Student: The target is a Paenibacillus protein containing a regulator of ribonuclease activity B domain: MTKYLLIVCLLSLLIGCNNTKENQSVVNVTNNKMILEQYFYSSNEEDLRELSERLKKDGYGINDFKSYELRGETEWYFYSSKEVTEDEINQEDIKSENYAKEYNVGYDGHGFPLE

The starting design is a 70-residue minibinder: NEEILEEARIIEERMRLIEENRARSEPEKIEQIFWTYYPELNTYILYRVLYNKETGEATVIKLKEEKAPQ

Predicted starting complex, target first:
Amino acid sequence: MTKYLLIVCLLSLLIGCNNTKENQSVVNVTNNKMILEQYFYSSNEEDLRELSERLKKDGYGINDFKSYELRGETEWYFYSSKEVTEDEINQEDIKSENYAKEYNVGYDGHGFPLE
Amino acid sequence: NEEILEEARIIEERMRLIEENRARSEPEKIEQIFWTYYPELNTYILYRVLYNKETGEATVIKLKEEKAPQ
Repeated sequence: MTKYLLIVCLLSLLIGCNNTKENQSVVNVTNNKMILEQYFYSSNEEDLRELSERLKKDGYGINDFKSYELRGETEWYFYSSKEVTEDEINQEDIKSENYAKEYNVGYDGHGFPLE
Repeated sequence: NEEILEEARIIEERMRLIEENRARSEPEKIEQIFWTYYPELNTYILYRVLYNKETGEATVIKLKEEKAPQ
């Protein structure tokens, strides 16, 4: 149940970048706190490390700064963590896309424990 | 459409590699579910990632995908 409400909320808010519509009926289901994780990656370690330092200064936990080999190329990643309520997730995704754009890194979405 | 499928394969492979690394540092988490927006696809994909602690392998399952509006 909760994951479908998150999906709907995320889609609605992303759609509304140039729209001022409200989706009030979905927003009021629950305000439970959860740990939101958000994934960033880059082939440029220095760019990614600069983002990780900025997010740390902005109050995020920073985890798992490591590398892997993808199709013969080395990439680095980390994920951030922050305690949020359900209605804050869309704002955090928008912020993370903007962080990634500012630092020229990839944003791979978010995760959190379900059940 | 071949390019879209190839981009999706790269994304899934990246997530598998990341989850393998994470699982080594967080062995108590064997299942995770997350959304990812892929600008190249203009698509939201919901994944379920299962990690097998005995083999060290991650399994990526696509639960849902939805096209983002323009």

Where do they meet?

Tutor: Every structure and outcome here is a computed prediction rather than a laboratory measurement. The binder's first helix lies across target Tyr41, Tyr68, Leu70 and Tyr77. Binder Glu6 and Glu13 form salt bridges with target Arg71, while binder Arg14 and Arg22 pair with target Glu75 and Glu37. The binder's first strand adds hydrophobic contacts. Each mutant is made from, and compared with, the best design so far, called the parent.

Student: Do Glu13→Tyr and Glu31→Asn together weaken the interaction?

Tutor: Yes, it is predicted to weaken. The helix gives up Glu13's salt bridge to target Arg71, while Glu31, on the first strand, has no steady contact to lose. The mutant cannot be placed reliably, and either swap could be responsible.

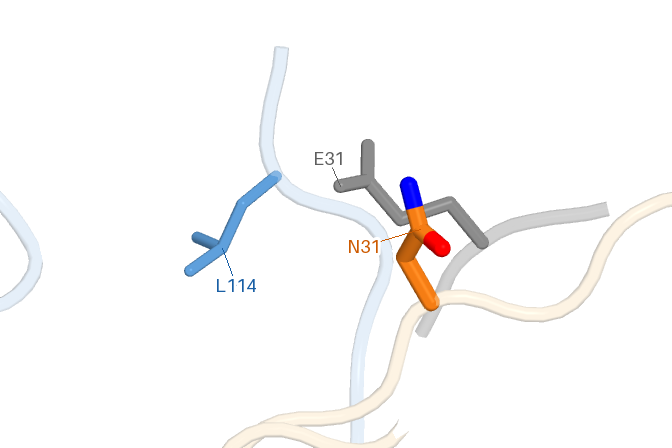
Glu31→Asn near target Leu114, overlaid on the parent's pose, with the old side chain gray, the new orange and the target blue. In every panel, a dashed line is a polar contact in that particular model; some don't hold up in repeat predictions, and the text doesn't count them.

Student: Is Ile18→Phe a gain-of-affinity swap?

Tutor: No, predicted affinity falls. In the parent's helix, Ile18 rests against target Tyr68 and Tyr77. With phenylalanine no dependable pose emerges, perhaps because its rigid ring crowds those tyrosines.

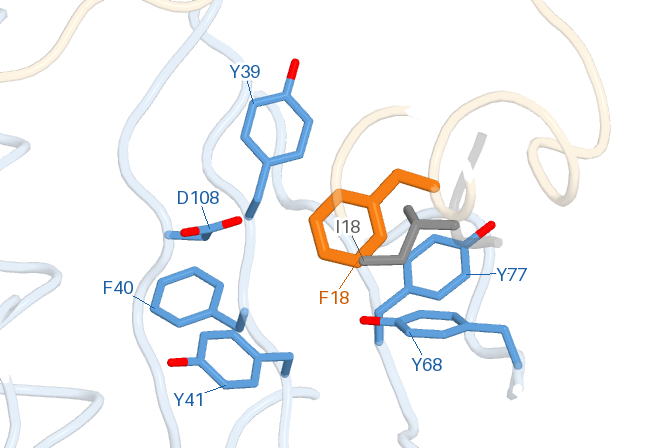
Ile18→Phe among target Tyr39, Tyr41, Tyr68 and Tyr77.

Student: What does Met15→Trp do to binding strength?

Tutor: Predicted strength increases, and this mutant becomes the parent. Met15, in the helix, has no steady partner, whereas tryptophan lies against target Tyr39, plausibly covering exposed aromatic surface. The binder shifts: Ile18 leaves target Tyr68, Arg22 hydrogen-bonds to target Tyr79, and Gln32 reaches target Pro113 and Leu114.

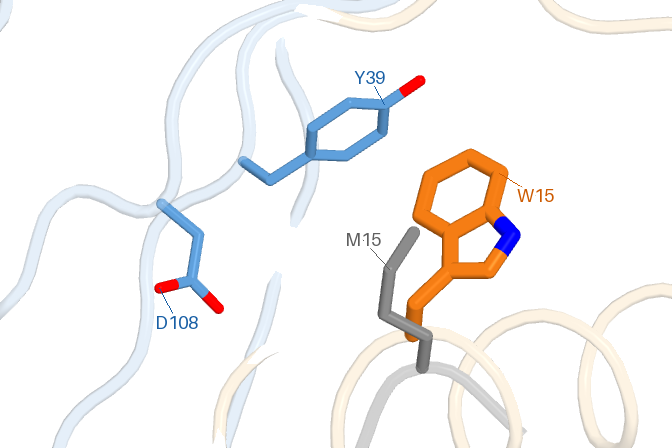
Met15→Trp beside target Tyr39 and Asp108.

Student: How do Glu6→Ser and Glu66→Ile change binding?

Tutor: They erode modelled binding badly, leaving no convincing pose. Serine cannot keep the helix's salt bridge from Glu6 to target Arg71. Binder Glu66, on the third strand, lacks a steady contact, but its swap may contribute too.

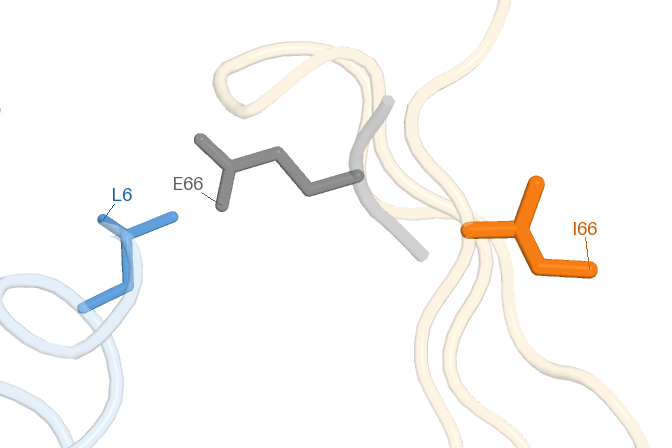
Glu66→Ile near target Leu6, overlaid on the parent's pose.

Student: Would you expect Arg14→Tyr to loosen the hold?

Tutor: Yes, the predicted hold loosens greatly. Arg14 lies against target Tyr41 and Tyr68 while pairing with target Glu75 and Asp108. Tyrosine offers a ring but no positive charge, which may explain why the mutant has no reliable placement.

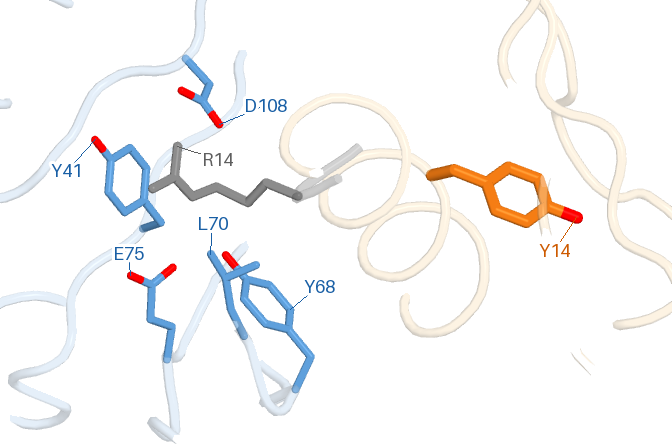
Arg14→Tyr among target Tyr41, Tyr68, Glu75 and Asp108, overlaid on the parent's pose.

Student: Would Tyr37→Ala make a stronger or weaker candidate?

Tutor: Weaker, by prediction. On the first strand, Tyr37 meets target His110 through both packing and a backbone hydrogen bond. Alanine only grazes the target in a shifted pose, so the ring may help keep the backbones aligned.

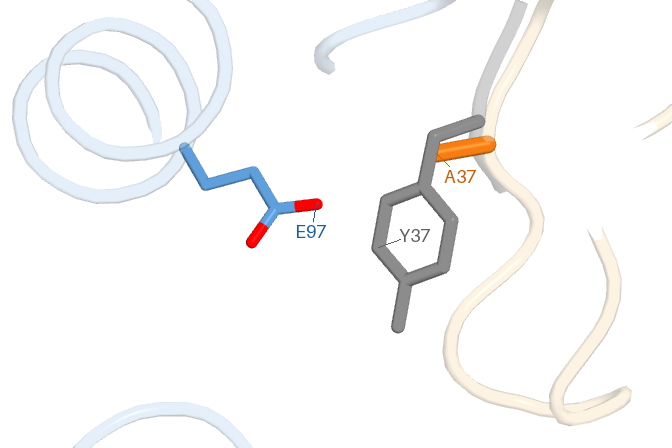
Tyr37→Ala near target Glu97, with the parent overlaid on the new pose.

Student: Does Thr36→Ile weaken the interaction?

Tutor: Yes, the computed interaction is far weaker. Thr36, on the same strand, sits against target Gly111, which isoleucine merely brushes. The binder moves and its Gln32 loses its contacts, suggesting that this larger, beta-branched shape fits poorly.

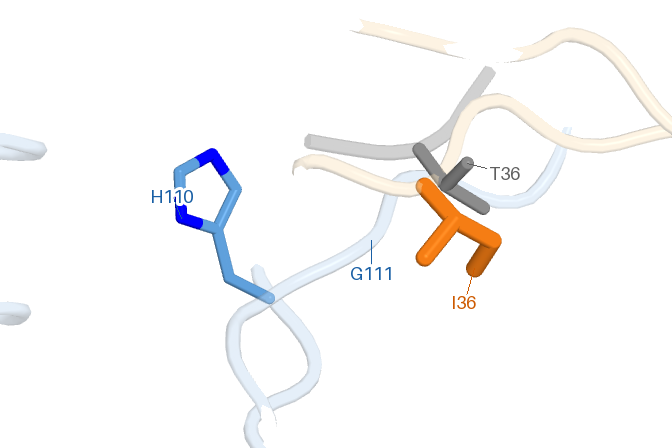
Thr36→Ile beside target His110 and Gly111, with the parent overlaid on the new pose.

Student: Is Glu31→Lys a gain-of-affinity swap?

Tutor: No, predicted affinity drops sharply, and the pose becomes uncertain. The swap reverses a charge, but Glu31 has no steady target partner, so contacts do not explain the result.

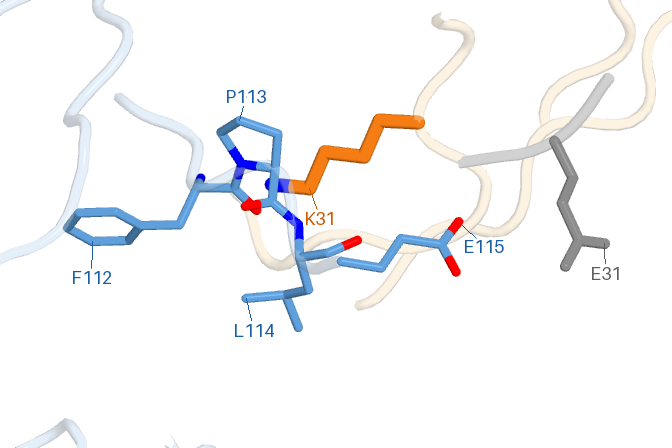
Glu31→Lys near target Leu114 and Glu115, overlaid on the parent's pose.

Student: What is the impact of Trp15→Ile?

Tutor: Predicted strength is about the same, so the parent keeps tryptophan. Position 15 lets go of target Tyr39, but the binder shifts and its Ile18 and Glu19 engage that ring instead, which may compensate. An aromatic side chain therefore seems optional here.

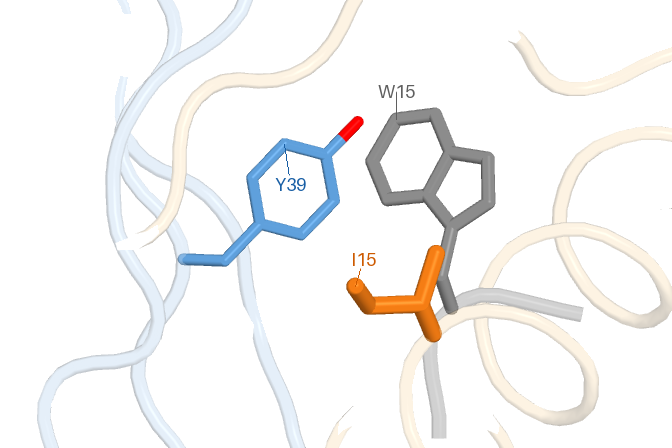
Trp15→Ile beside target Tyr39.

Student: How do Arg22→Gln and Lys64→Leu change binding?

Tutor: They severely erode predicted binding, and no trustworthy pose remains. From the helix, Arg22 pairs with target Glu37 and hydrogen-bonds to target Tyr79; glutamine is shorter and uncharged. Binder Lys64, on the third strand, has no steady contact, though the two effects cannot be separated.

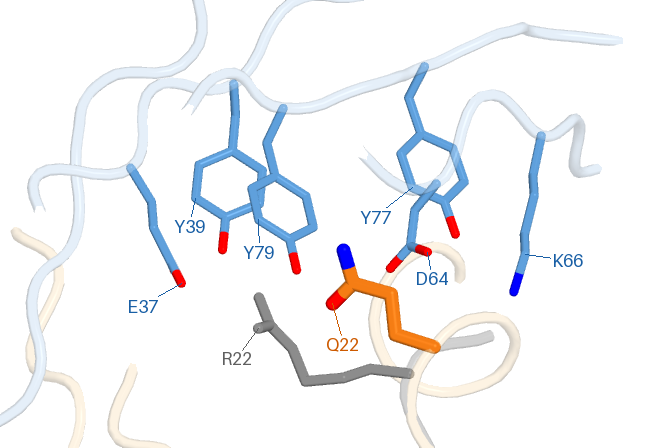
Arg22→Gln among target Glu37, Tyr39 and Tyr79.

Student: Would Trp35→Leu loosen the hold?

Tutor: Yes, the modelled hold loosens. On the first strand, Trp35 touches target Tyr4 and Ile7 and shares a backbone hydrogen bond with target Phe112. Leucine keeps none of this as the pose shifts, perhaps because it is too small to anchor the strand.

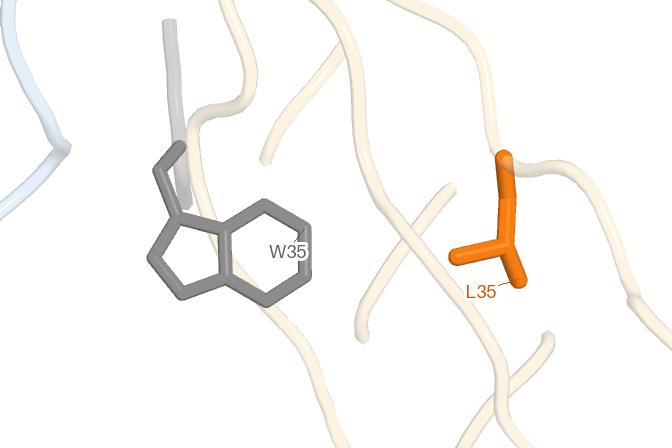
Trp35→Leu, with the parent overlaid on the new pose and no target residue close enough to draw.

Student: Is a mutant with Glu6→Lys and Phe34→Gln stronger or weaker?

Tutor: Much weaker, the prediction says, with no clear placement. Lysine puts a positive charge where Glu6 pairs with target Arg71, and polar glutamine replaces the strand's ring against target Pro113. Either could hurt.

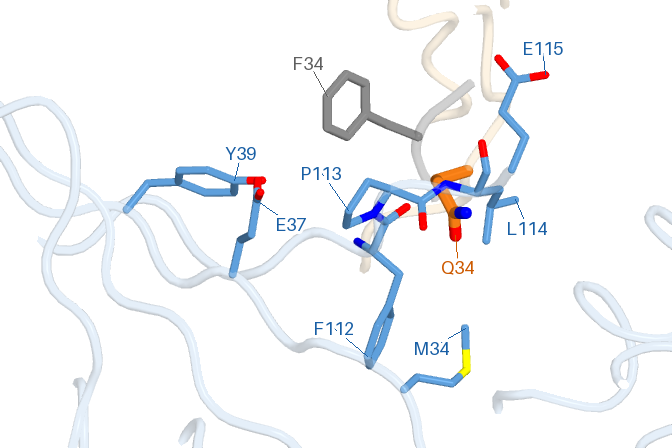
Phe34→Gln near target Phe112 and Pro113, overlaid on the parent's pose.

Student: Does Gln32→Ala weaken the interaction?

Tutor: Yes, the predicted loss is large. Gln32, on the first strand, rests on target Pro113 and hydrogen-bonds to the backbone of target Leu114. Alanine has neither the reach nor the amide, which may be why no reliable pose appears.

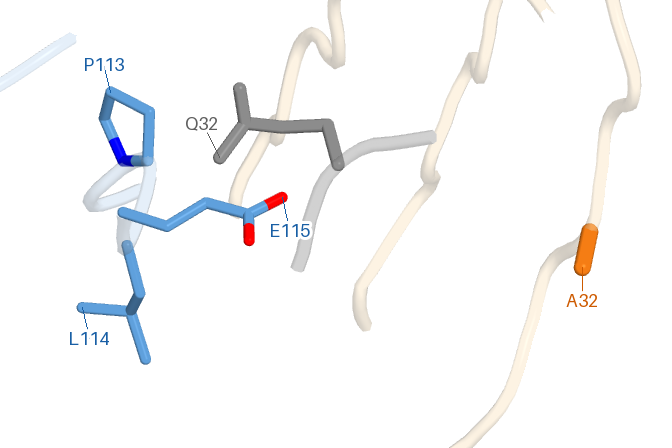
Gln32→Ala beside target Pro113 and Leu114, overlaid on the parent's pose.

Student: Do Ile10→Val and Arg14→Glu gain affinity?

Tutor: No, computed affinity falls steeply and the placement is unresolved. Valine trims a helix side chain that touches target Arg71, while glutamate probably repels target Glu75 and Asp108. That fits the earlier loss with tyrosine at binder position 14, although valine's share is unknown.

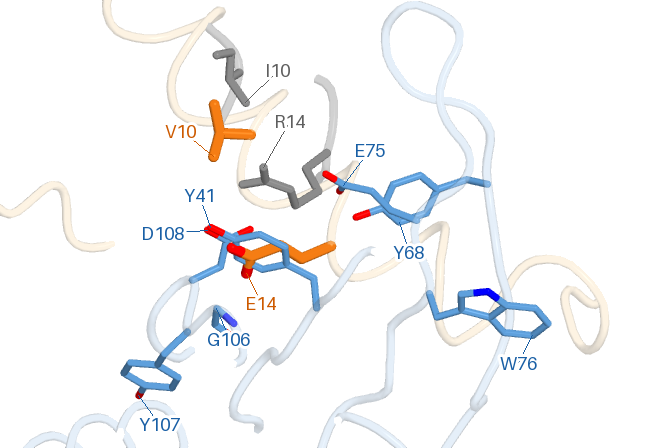
Arg14→Glu and Ile10→Val with target Tyr41, Glu75 and Asp108, overlaid on the parent's pose.

Student: What do Asn21→His and Tyr38→Phe do to binding strength?

Tutor: Predicted strength increases, and both join the parent. In the helix, histidine keeps asparagine's contacts with target Lys66 and Tyr77, including the hydrogen bond to the tyrosine. On the strand, Phe38 settles against target Asp108, which Tyr38 only skims. Binder Ile11 also reaches that aspartate, and binder Ile18 reaches target Tyr79. Closer packing may explain the gain, but neither swap is isolated.

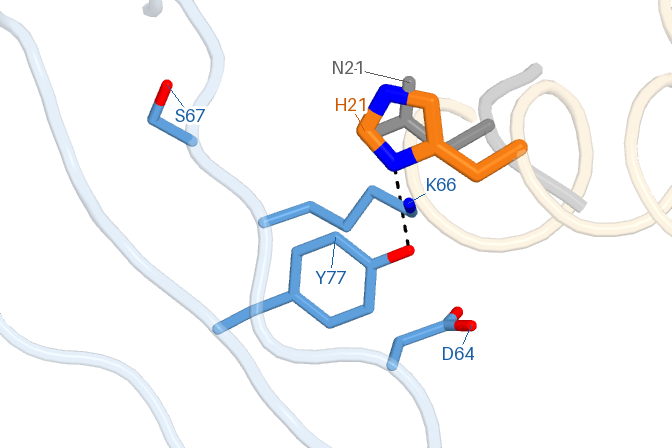
Asn21→His among target Asp64, Lys66 and Tyr77.

Student: How does Ile11→Arg change binding?

Tutor: It erodes predicted binding heavily. This helix position keeps touching target Asp108 and even adds a salt bridge and a hydrogen bond. However, the binder shifts: Gln32 loses its bond to target Leu114, Thr36 leaves target Gly111, and Arg14 stops packing against the aspartate. Those losses may outweigh the local gain.

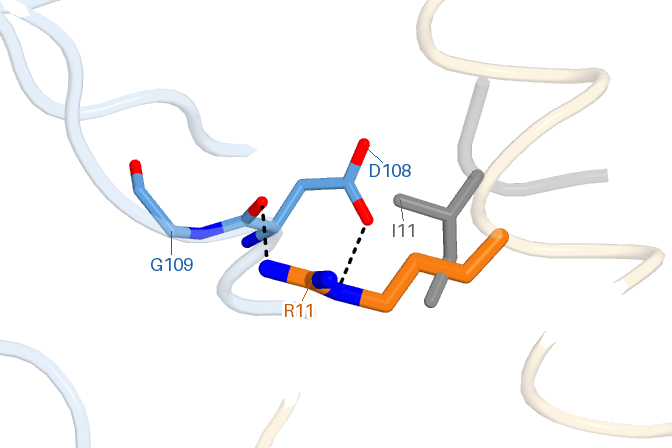
Ile11→Arg beside target Asp108 and Gly109.

Student: Would Trp35→Leu loosen the current parent's hold?

Tutor: Yes, and here the predicted loosening is severe. In this parent, Trp35 lies against target Leu114 and still pairs backbones with target Phe112. Leucine yields no credible pose, again suggesting that the large ring steadies the strand.

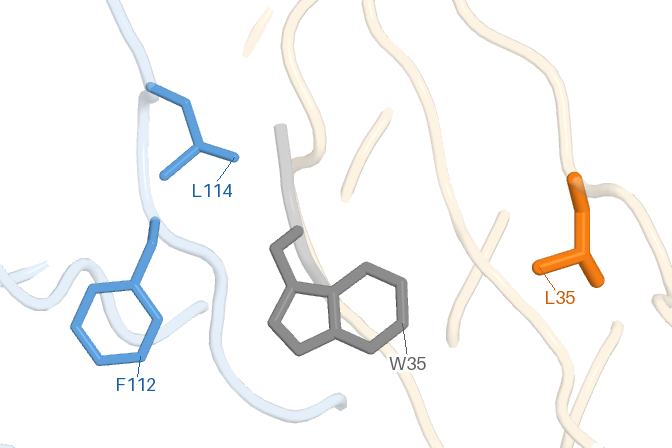
Trp35→Leu near target Phe112 and Leu114, overlaid on the parent's pose.

Student: Would Thr36→Leu with Pro39→Lys be stronger or weaker?

Tutor: Stronger, by prediction, and both are kept. Leu36 reaches target Tyr39, where threonine meets target Gly111. In the loop, Lys39 trades proline's contact with target Gly109 for a salt bridge to target Glu97. The pose shifts, bringing binder Phe34 and Trp35 against target Phe112 and binder Tyr44 to target His110, though binder Phe38 leaves target Asp108. Leucine branches farther from the backbone than isoleucine and may fit better, but the lysine could equally account for the gain.

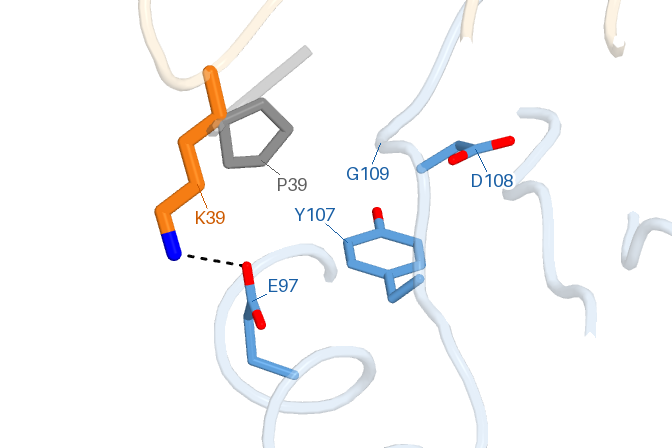
Pro39→Lys near target Glu97 and Gly109.

Student: Which design is best overall?

Tutor: The one carrying Met15→Trp, Asn21→His, Thr36→Leu, Tyr38→Phe and Pro39→Lys. It is predicted to bind far better than the start, with a confidently modelled interface: NEEILEEARIIEERWRLIEEHRARSEPEKIEQIFWLYFKELNTYILYRVLYNKETGEATVIKLKEEKAPQ

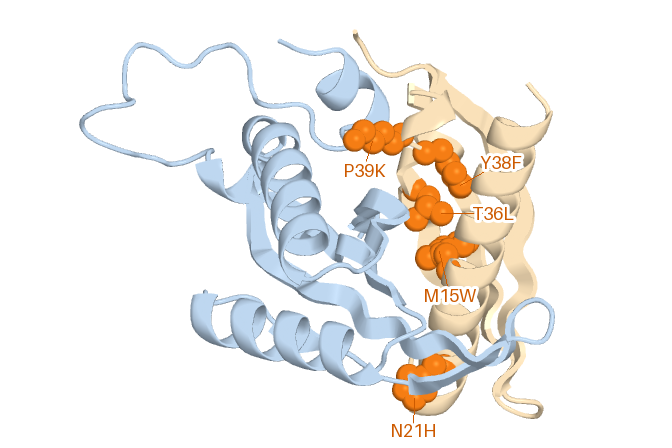
The final complex, with the target pale blue, the binder pale orange and the changed side chains as orange spheres.

Student: What does this target want from a binder?

Tutor: The predictions favor a helix that covers the target's tyrosines and complements the charges around them. That means binder Arg14 for target Glu75 and Asp108, and probably binder Glu6 and Arg22 for target Arg71 and Glu37, though those two change only in paired swaps. Isoleucine suits binder positions 11 and 18, and either tryptophan or isoleucine serves at 15.

They also favor a strand paired with the target's backbone from His110 to Leu114, carrying a hydrogen-bonding Gln32 and aromatic side chains at 35, 37 and probably 34. Binder His21 with Phe38, and Leu36 with Lys39, are supported only as pairs.

On the binder, the predictions argue against removing Arg14's charge, shrinking the strand's anchors, or introducing arginine at 11, phenylalanine at 18, lysine at 31 or isoleucine at 36.